# Fitting a helical minibinder to an HPt domain

How can a small protein cover a broad hydrophobic surface while accommodating the polar and charged groups around it? That is the problem posed by this helical site on an HPt domain-containing protein from Paracoccus. The structures here are computed, and every verdict on binding rests on how a predicted interface is rated, with nothing measured.

Target sequence: MEKVAILEVDEEINVDGRRIGEIVAELGETAAQSLLVSALEHLAEAFRQTMRAAEAGDFAQAVSHLDRLSRLAWQVGLVSLAGVAIDVGRCAETGDMAGFAATLARLSRVVNRSLTEIWDHDLDAEE

Starting binder, 67 residues: MSRRERRRRFRIRILISQYRFLAEGLDALADEIESGDPDSEEFLRAFREFKRQADDVLEKIEEAASE

Structure prediction before any mutation:
Amino acid sequence: MEKVAILEVDEEINVDGRRIGEIVAELGETAAQSLLVSALEHLAEAFRQTMRAAEAGDFAQAVSHLDRLSRLAWQVGLVSLAGVAIDVGRCAETGDMAGFAATLARLSRVVNRSLTEIWDHDLDAEE
Amino acid sequence: MSRRERRRRFRIRILISQYRFLAEGLDALADEIESGDPDSEEFLRAFREFKRQADDVLEKIEEAASE
């Protein structure tokens, strides 16, 4: 098991602007915006279910919802968010509750950075 | 004109979705802290971080709404 491979993934914020640009090119700006909003609502729903399962002590279900969250994030280009979601799931799977809490804190930062990055540079002007 | 207003409304919708995501974490982390069973030091730190991130989003919502 790698002991150091996490550093560059955890601290970097990567948004796949080409993925967003492909959607805009195919559907047009208005439809692509509606699709993105819908995707973000599904991301929030997956996260809610994750937290409710963890609150109930059902970490198998929490991991399942984190896998779904990660796949949704990947599909709309939020690649760093997808990676952190996997890391949260890994902590839950191994019973590492201190790591689970710490990685949740990272998740909050990555969510904000990723969506800010989309809005400041990629979604409005290009792709 | 309609395009500019549509972009502004879209930005606010995204920011609200961001805020809702963070609010889910705050609600669940508050429950974990209230129960007192987990290592509350780590969960309290995570709660503080979610609050910080949510406050940042609220500030952006206020800026976007004040145009």

The binder's first helix lays F10, I14 and F21 along target residues that include L36, L40 and F47. Its second helix brings F43, F50 and Q53 against the target stretch from F100 to N112. Each candidate edits the current lead, the best binder so far, beginning with this design.

## 1. F10W + G25M

What happens when two positions in helix 1 grow? Binder F10 lies against target Q33, L36, V37 and W119, while binder G25 just grazes target F47.

By the model, this candidate is far less likely to bind, and it has no reliable pose. Crowding is plausible, but either edit could be responsible.

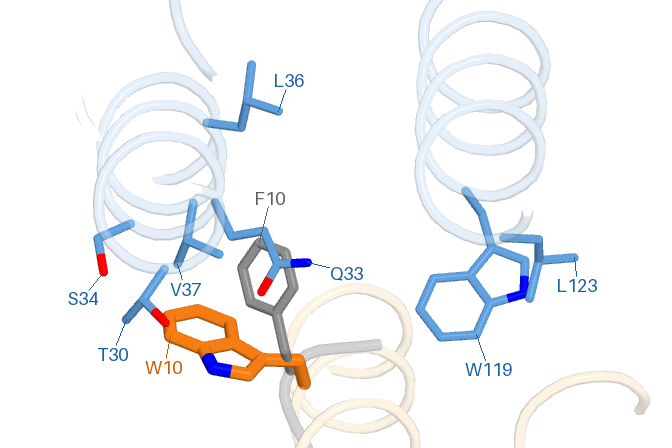
F10W near target Q33, L36, V37 and W119, with the old side chain gray, the new one orange and target residues blue. The close-ups each come from a single predicted structure, whose polar contacts are dashed; the text follows the consensus of the predictions, so the two can differ.

## 2. R7N + D31S

How does helix 1 respond to losing two charges? Binder R7 brushes target E29, and binder D31 sits against the similarly charged target E55.

Binding becomes more likely in the model, and both edits enter the current lead. Binder N7 hydrogen-bonds to target Q33, while binder S31 only skims target E55. The new bond and the relief of repulsion may both help, though their effects cannot be separated.

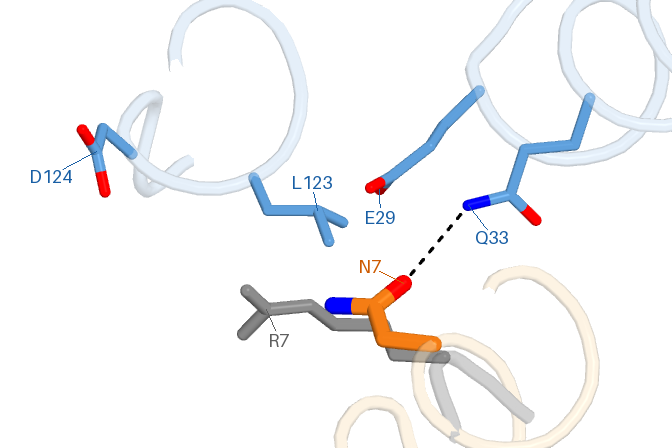
R7N with target E29, Q33, L123 and D124.

## 3. F43L

Can leucine stand in for the helix 2 ring that rests on target F100 and A101?

The model finds this candidate much less likely to bind and cannot place it with confidence. Leucine is still hydrophobic, so the ring's size or flat shape probably matters.

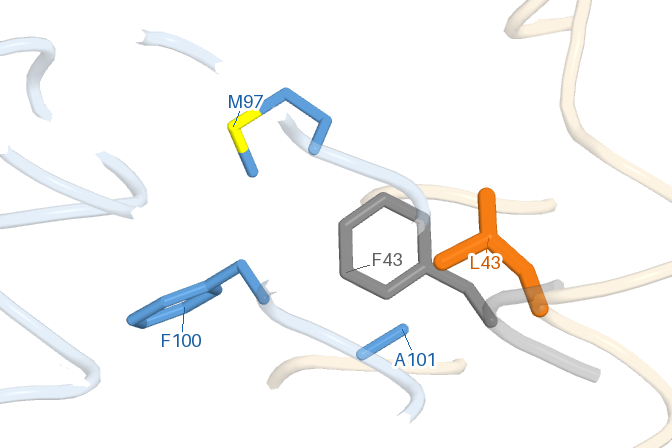
F43L beside target M97, F100 and A101.

## 4. Q18R + S35Q

What do longer polar side chains do here? Binder Q18, in helix 1, hydrogen-bonds to target N112 and touches target L115. Binder S35, at the end of that helix, has no consistent partner.

The predicted chance of binding drops sharply, and no dependable pose emerges. Arginine may fit poorly where an amide sat, but the paired edits leave the cause open.

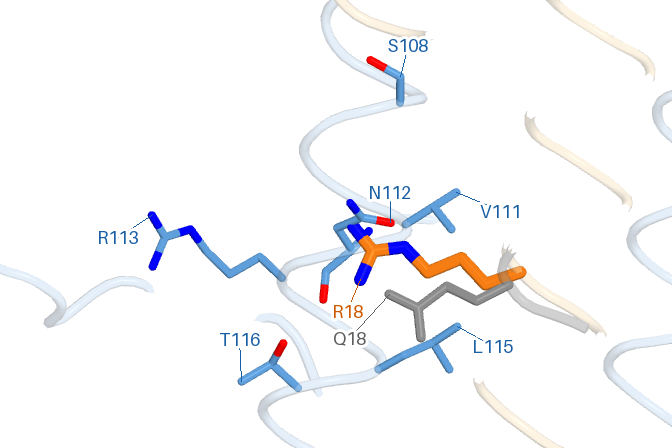
Q18R laid onto the earlier design's pose, near target N112, L115 and T116.

## 5. Q53L

Does a hydrophobic side chain suit binder position 53? This helix 2 glutamine nestles against target S108, R109 and N112, hydrogen-bonding to the last.

With leucine, the binder is far less likely to bind, by the model, and its placement is uncertain. Leucine's side chain cannot hydrogen-bond, which probably leaves this polar patch unsatisfied.

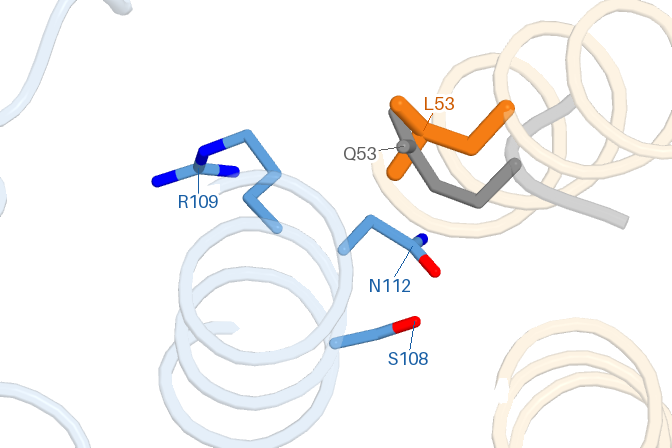
Q53L among target S108, R109 and N112.

## 6. L44E + Q53L

Does the same edit behave differently with an added acid in helix 2? Binder L44 makes no lasting target contact, while binder Q53 bonds to target N112.

Again the model makes binding much less likely and offers no trustworthy pose. Q53L alone is enough for such a loss, so little can be learned about L44E.

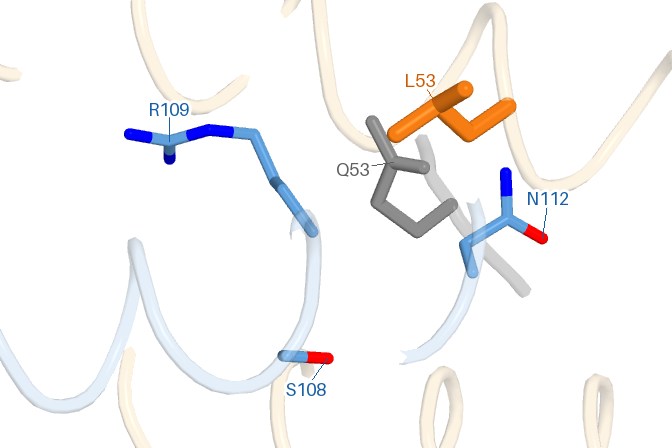
The Q53L edit of this pair, with target S108, R109 and N112.

## 7. K60N

Can a short amide replace the helix 2 lysine that hydrogen-bonds to target T116?

This candidate is predicted to be far less likely to bind, with no clear docking position. Asparagine can form hydrogen bonds too, so lysine's reach or charge may be what counts.

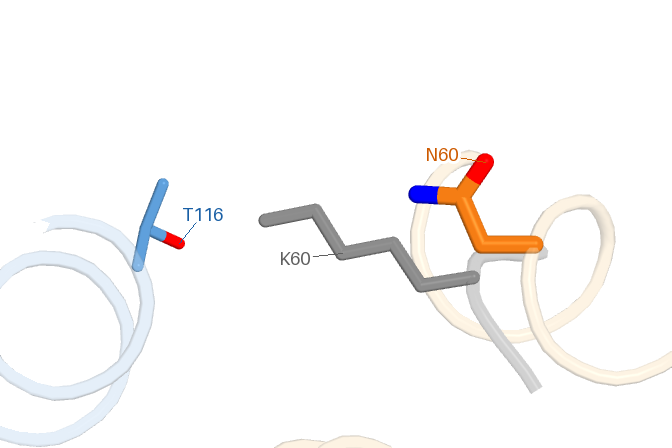
K60N with target T116.

## 8. F50S

What follows when serine replaces the helix 2 ring that meets target F47, L104 and S108?

The modelled likelihood of binding falls steeply. The binder shifts, with S50 hydrogen-bonding to target R109 and binder R13 forming a salt bridge with target E41. These polar gains apparently cannot repay the loss of hydrophobic packing.

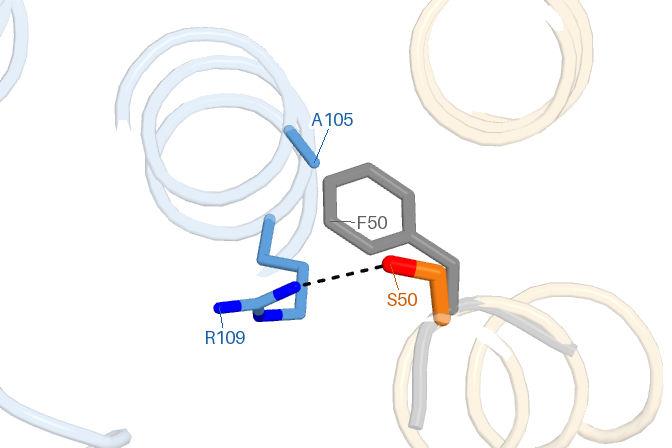
F50S near target A105 and R109, with the old binder laid onto the new pose.

## 9. F21L

Does the middle of helix 1 need a ring? Binder F21 reaches target L43, A44, F47, L69, L107 and V111.

By the model, the candidate is about as likely to bind as the current lead, which keeps F21. Binder L21 retains only target A44 and F47. That seems sufficient in this particular design, though the contacts do not explain why.

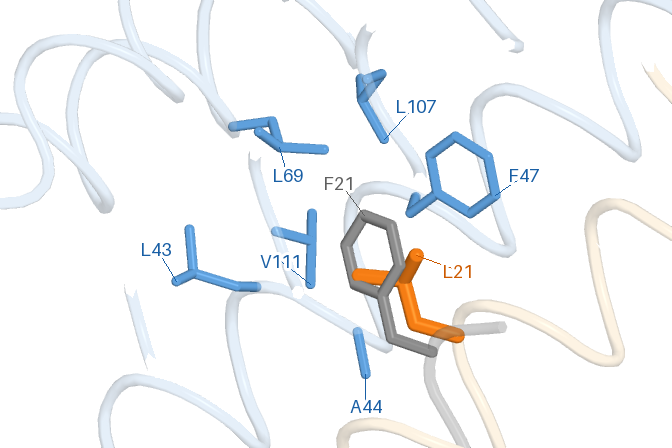
F21L with target L43, A44, F47, L69, L107 and V111.

## 10. L22H

What does a polar ring do in place of the helix 1 leucine that touches target S108?

Predicted binding is essentially unchanged, and the edit is not kept. Binder H22 hydrogen-bonds to target S108 and N112, but binder F10 loses target L36 and binder F21 loses target L43 and L69. The gains and losses may cancel.

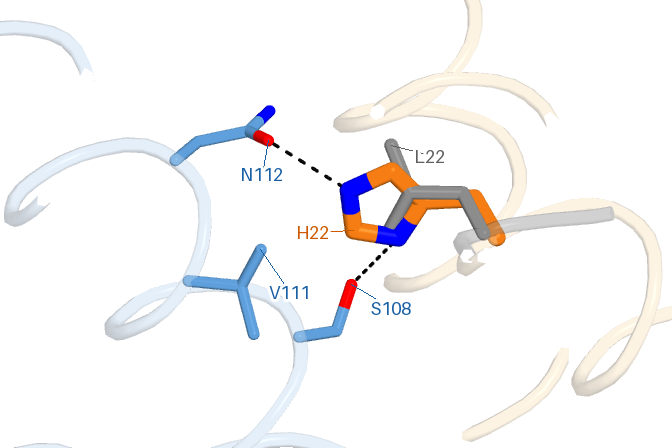
L22H beside target S108, V111 and N112.

## 11. R6N + F10H

How do an amide and a histidine fare early in helix 1? Binder R6 forms a salt bridge with target E29 and touches target T30. Binder F10 covers target Q33, L36, V37 and W119.

The pair leaves the binder much less likely to bind in the model, with no convincing arrangement. Losing the salt bridge, making the ring more polar, or both could account for this.

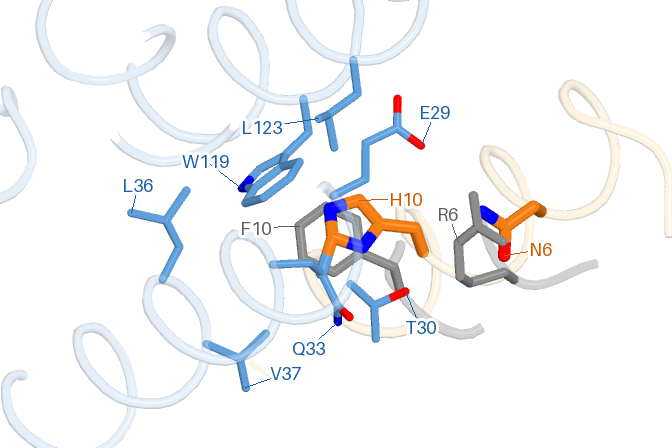
R6N + F10H near target E29, T30, L36, V37 and W119.

## 12. L29A

What comes of trimming a helix 1 leucine that has only glancing contact with target L104?

The model judges binding far less likely. Binder A29 has no regular partner, and contacts with target L36, L69 and A98 are lost elsewhere, despite some gains. The local contact hardly explains so large an effect; perhaps leucine braces the binder's own helices.

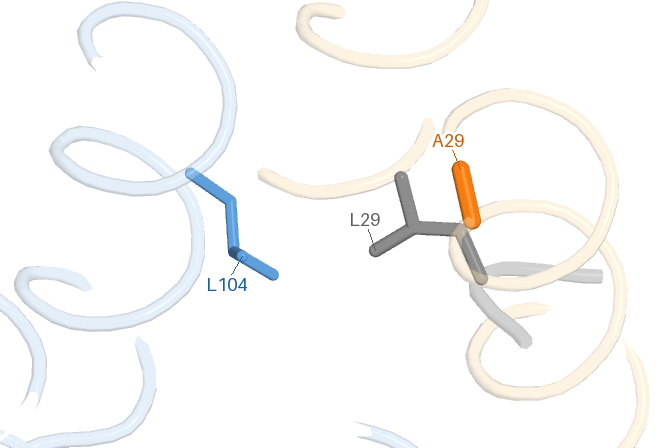
L29A with target L104.

## 13. S17D

How does an acid fare where helix 1 sets a serine against target L40?

Aspartate makes the candidate much less likely to bind, by the model, and leaves its pose unresolved. A charge probably sits badly against the target's leucine, and neighbouring target E41 may repel it.

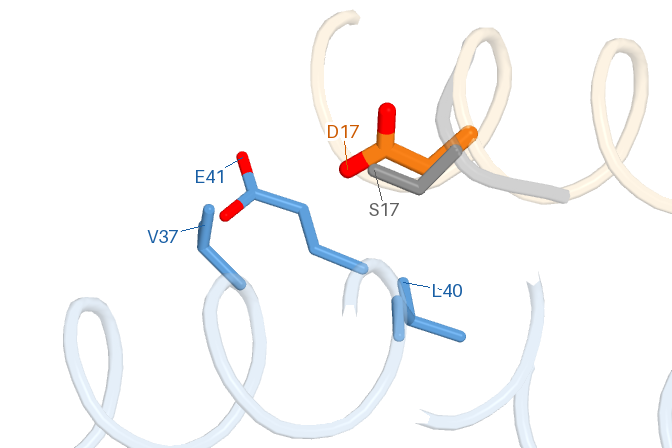
S17D near target V37, L40 and E41.

## 14. S17I

What if that same serine, beside target L40, becomes isoleucine?

The model rates this candidate more likely to bind, so S17I joins R7N + D31S in the current lead. Binder I17 presses against target L40 and E41. Binder F10 gains target I118, while binder I14 trades target L36 and V37 for I118 and W119. An uncharged, hydrophobic side chain seems to suit this spot, and the repacking nearby may contribute.

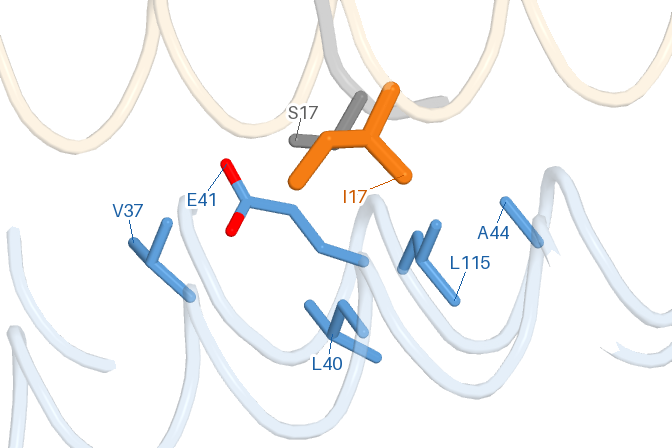
S17I with target V37, L40, E41, A44 and L115.

## 15. F21L + E32M

How does the current lead take two aliphatic replacements in helix 1? Binder F21 now contacts target A44, F47, L107 and V111, and binder E32 lightly touches target A54 and E55.

Binding is far less likely, according to the model. Binder L21 exchanges target L107 for L115, binder M32 finds no stable partner, and binder F10 loses target I118 and W119. Packing along the helix may loosen, but this pair alone cannot show which edit is responsible.

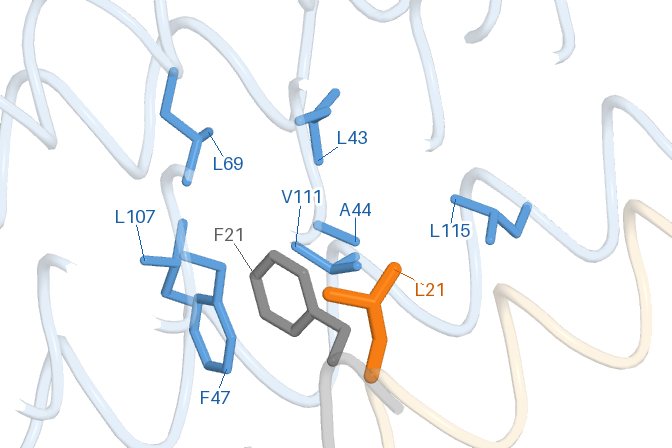
F21L near target A44, F47, L107, V111 and L115.

## 16. D37M

What does methionine do in the binder's loop, where D37 has no persistent contact with the target?

The model sees about the same chance of binding, and the current lead stands. Binder M37 reaches target M97, and binder R13 pairs with target E41. Such contacts may be too exposed to add much.

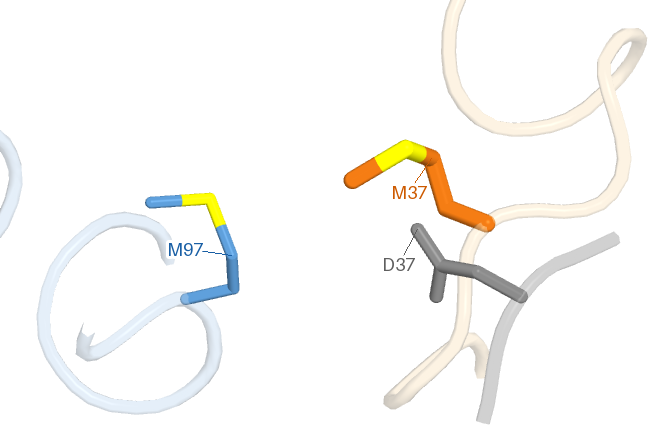
D37M beside target M97.

## 17. R4H + G25L

What is the effect of placing histidine and leucine at these helix 1 sites? Binder R4 has no regular target partner, and binder G25 scarcely reaches target F47.

This candidate is less likely to bind, by the model. Binder L25 meets target F47 and S108, but binder F10 loses target I118 and W119, and binder I14 loses target L115. Added bulk may nudge the helix aside, although R4H could also contribute.

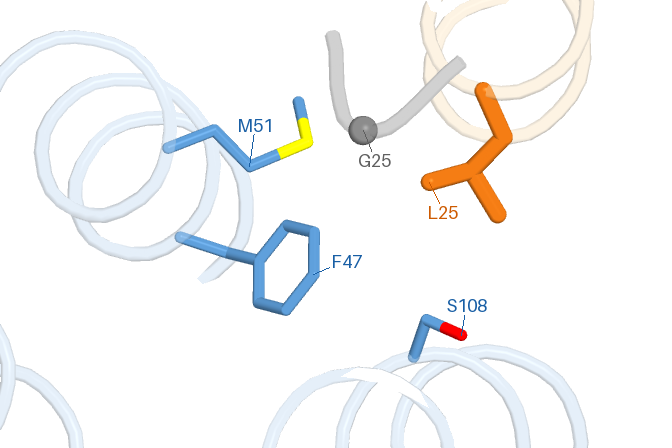
G25L with target F47, M51 and S108.

## 18. F21L

What does this edit do alone now that the binder carries I17? The ring being replaced touches target A44, F47, L107 and V111.

The prediction is a design far less likely to bind. Binder L21 misses target L107, binder F10 loses target I118, and binder Q18 swaps its hydrogen bond to target W119 for bonds to target T116 and the N112 backbone. F21L therefore needs no help from E32M to cause a large loss. Since it is neutral in candidate 9, the packing established by S17I seems to depend more on the ring.

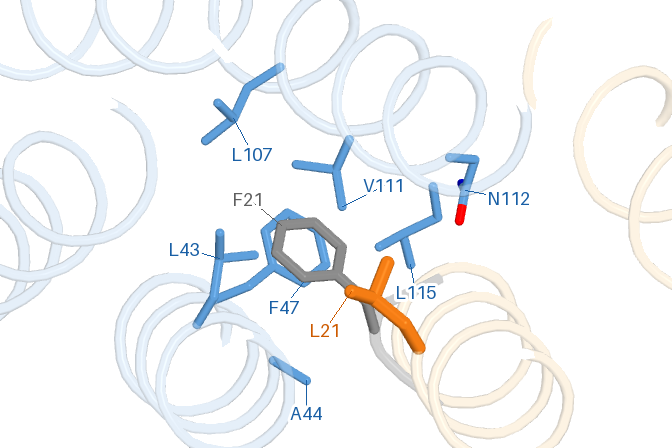
F21L among target A44, F47, L107, V111 and N112.

## 19. F50W + K60E

How does helix 2 handle a larger ring and a reversed charge? Binder F50 sits on target F47, L104 and S108, and binder K60 now leans on target W119.

In the model, binding becomes much less likely and no credible pose appears. Tryptophan may crowd its site, and replacing the lysine is already costly in candidate 7, but neither edit is tested alone.

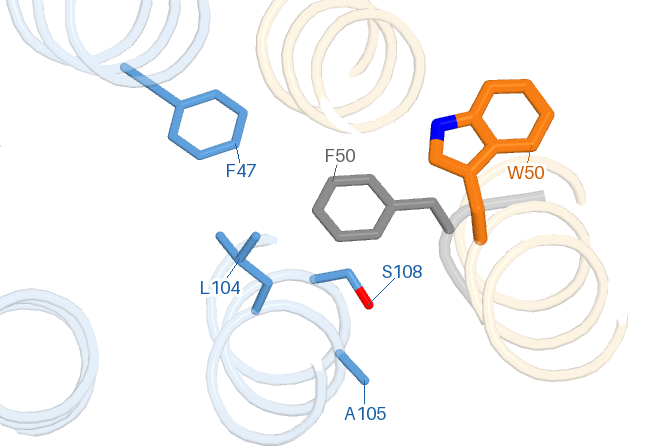
F50W laid onto the earlier design's pose, with target F47, L104, A105 and S108.

## What this target wants from a binder

The best design overall is candidate 14, which carries R7N + S17I + D31S and is more likely to bind than the start, by the model.

Its sequence: MSRRERNRRFRIRILIIQYRFLAEGLDALASEIESGDPDSEEFLRAFREFKRQADDVLEKIEEAASE

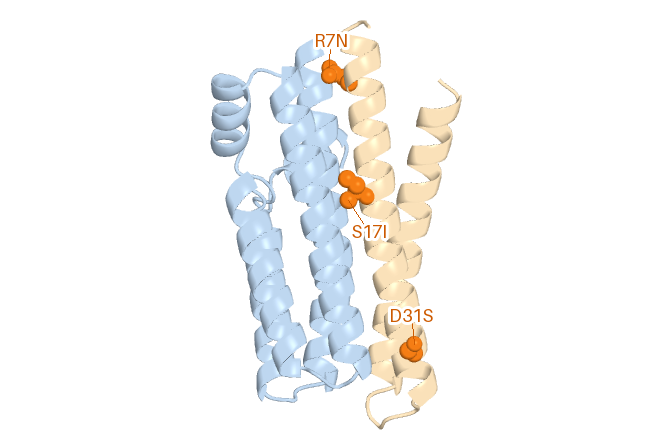
The whole final complex, with the target pale blue, the binder pale orange and side chains that differ from the start as orange spheres.

The predictions favor a hydrophobic face spanning both binder helices. On helix 1, F10, I14, I17 and F21 cover target L36, L40, F47, I118 and W119. On helix 2, F43 meets target F100 and A101, and F50 meets target F47 and L104. Single edits support isoleucine at binder position 17 and phenylalanine at 43 and 50, as well as at 21 once I17 is present. They also support keeping binder L29, despite its slight contact.

Around that face, the predictions favor matched polar groups: binder Q53 against target N112, and a long, positive lysine at binder position 60. Binder N7 near target Q33 and neutral binder S31 near target E55 are favored as a pair. The case for keeping binder F10, Q18 and G25 is less direct, since each changes only alongside another edit.

The predictions argue against an acid beside target L40 and E41, leucine in place of binder Q53, and smaller side chains in place of the helix 2 rings. They give little reward to a new contact that costs packing elsewhere, and an edit they tolerate in one design needs checking again when its neighbours change.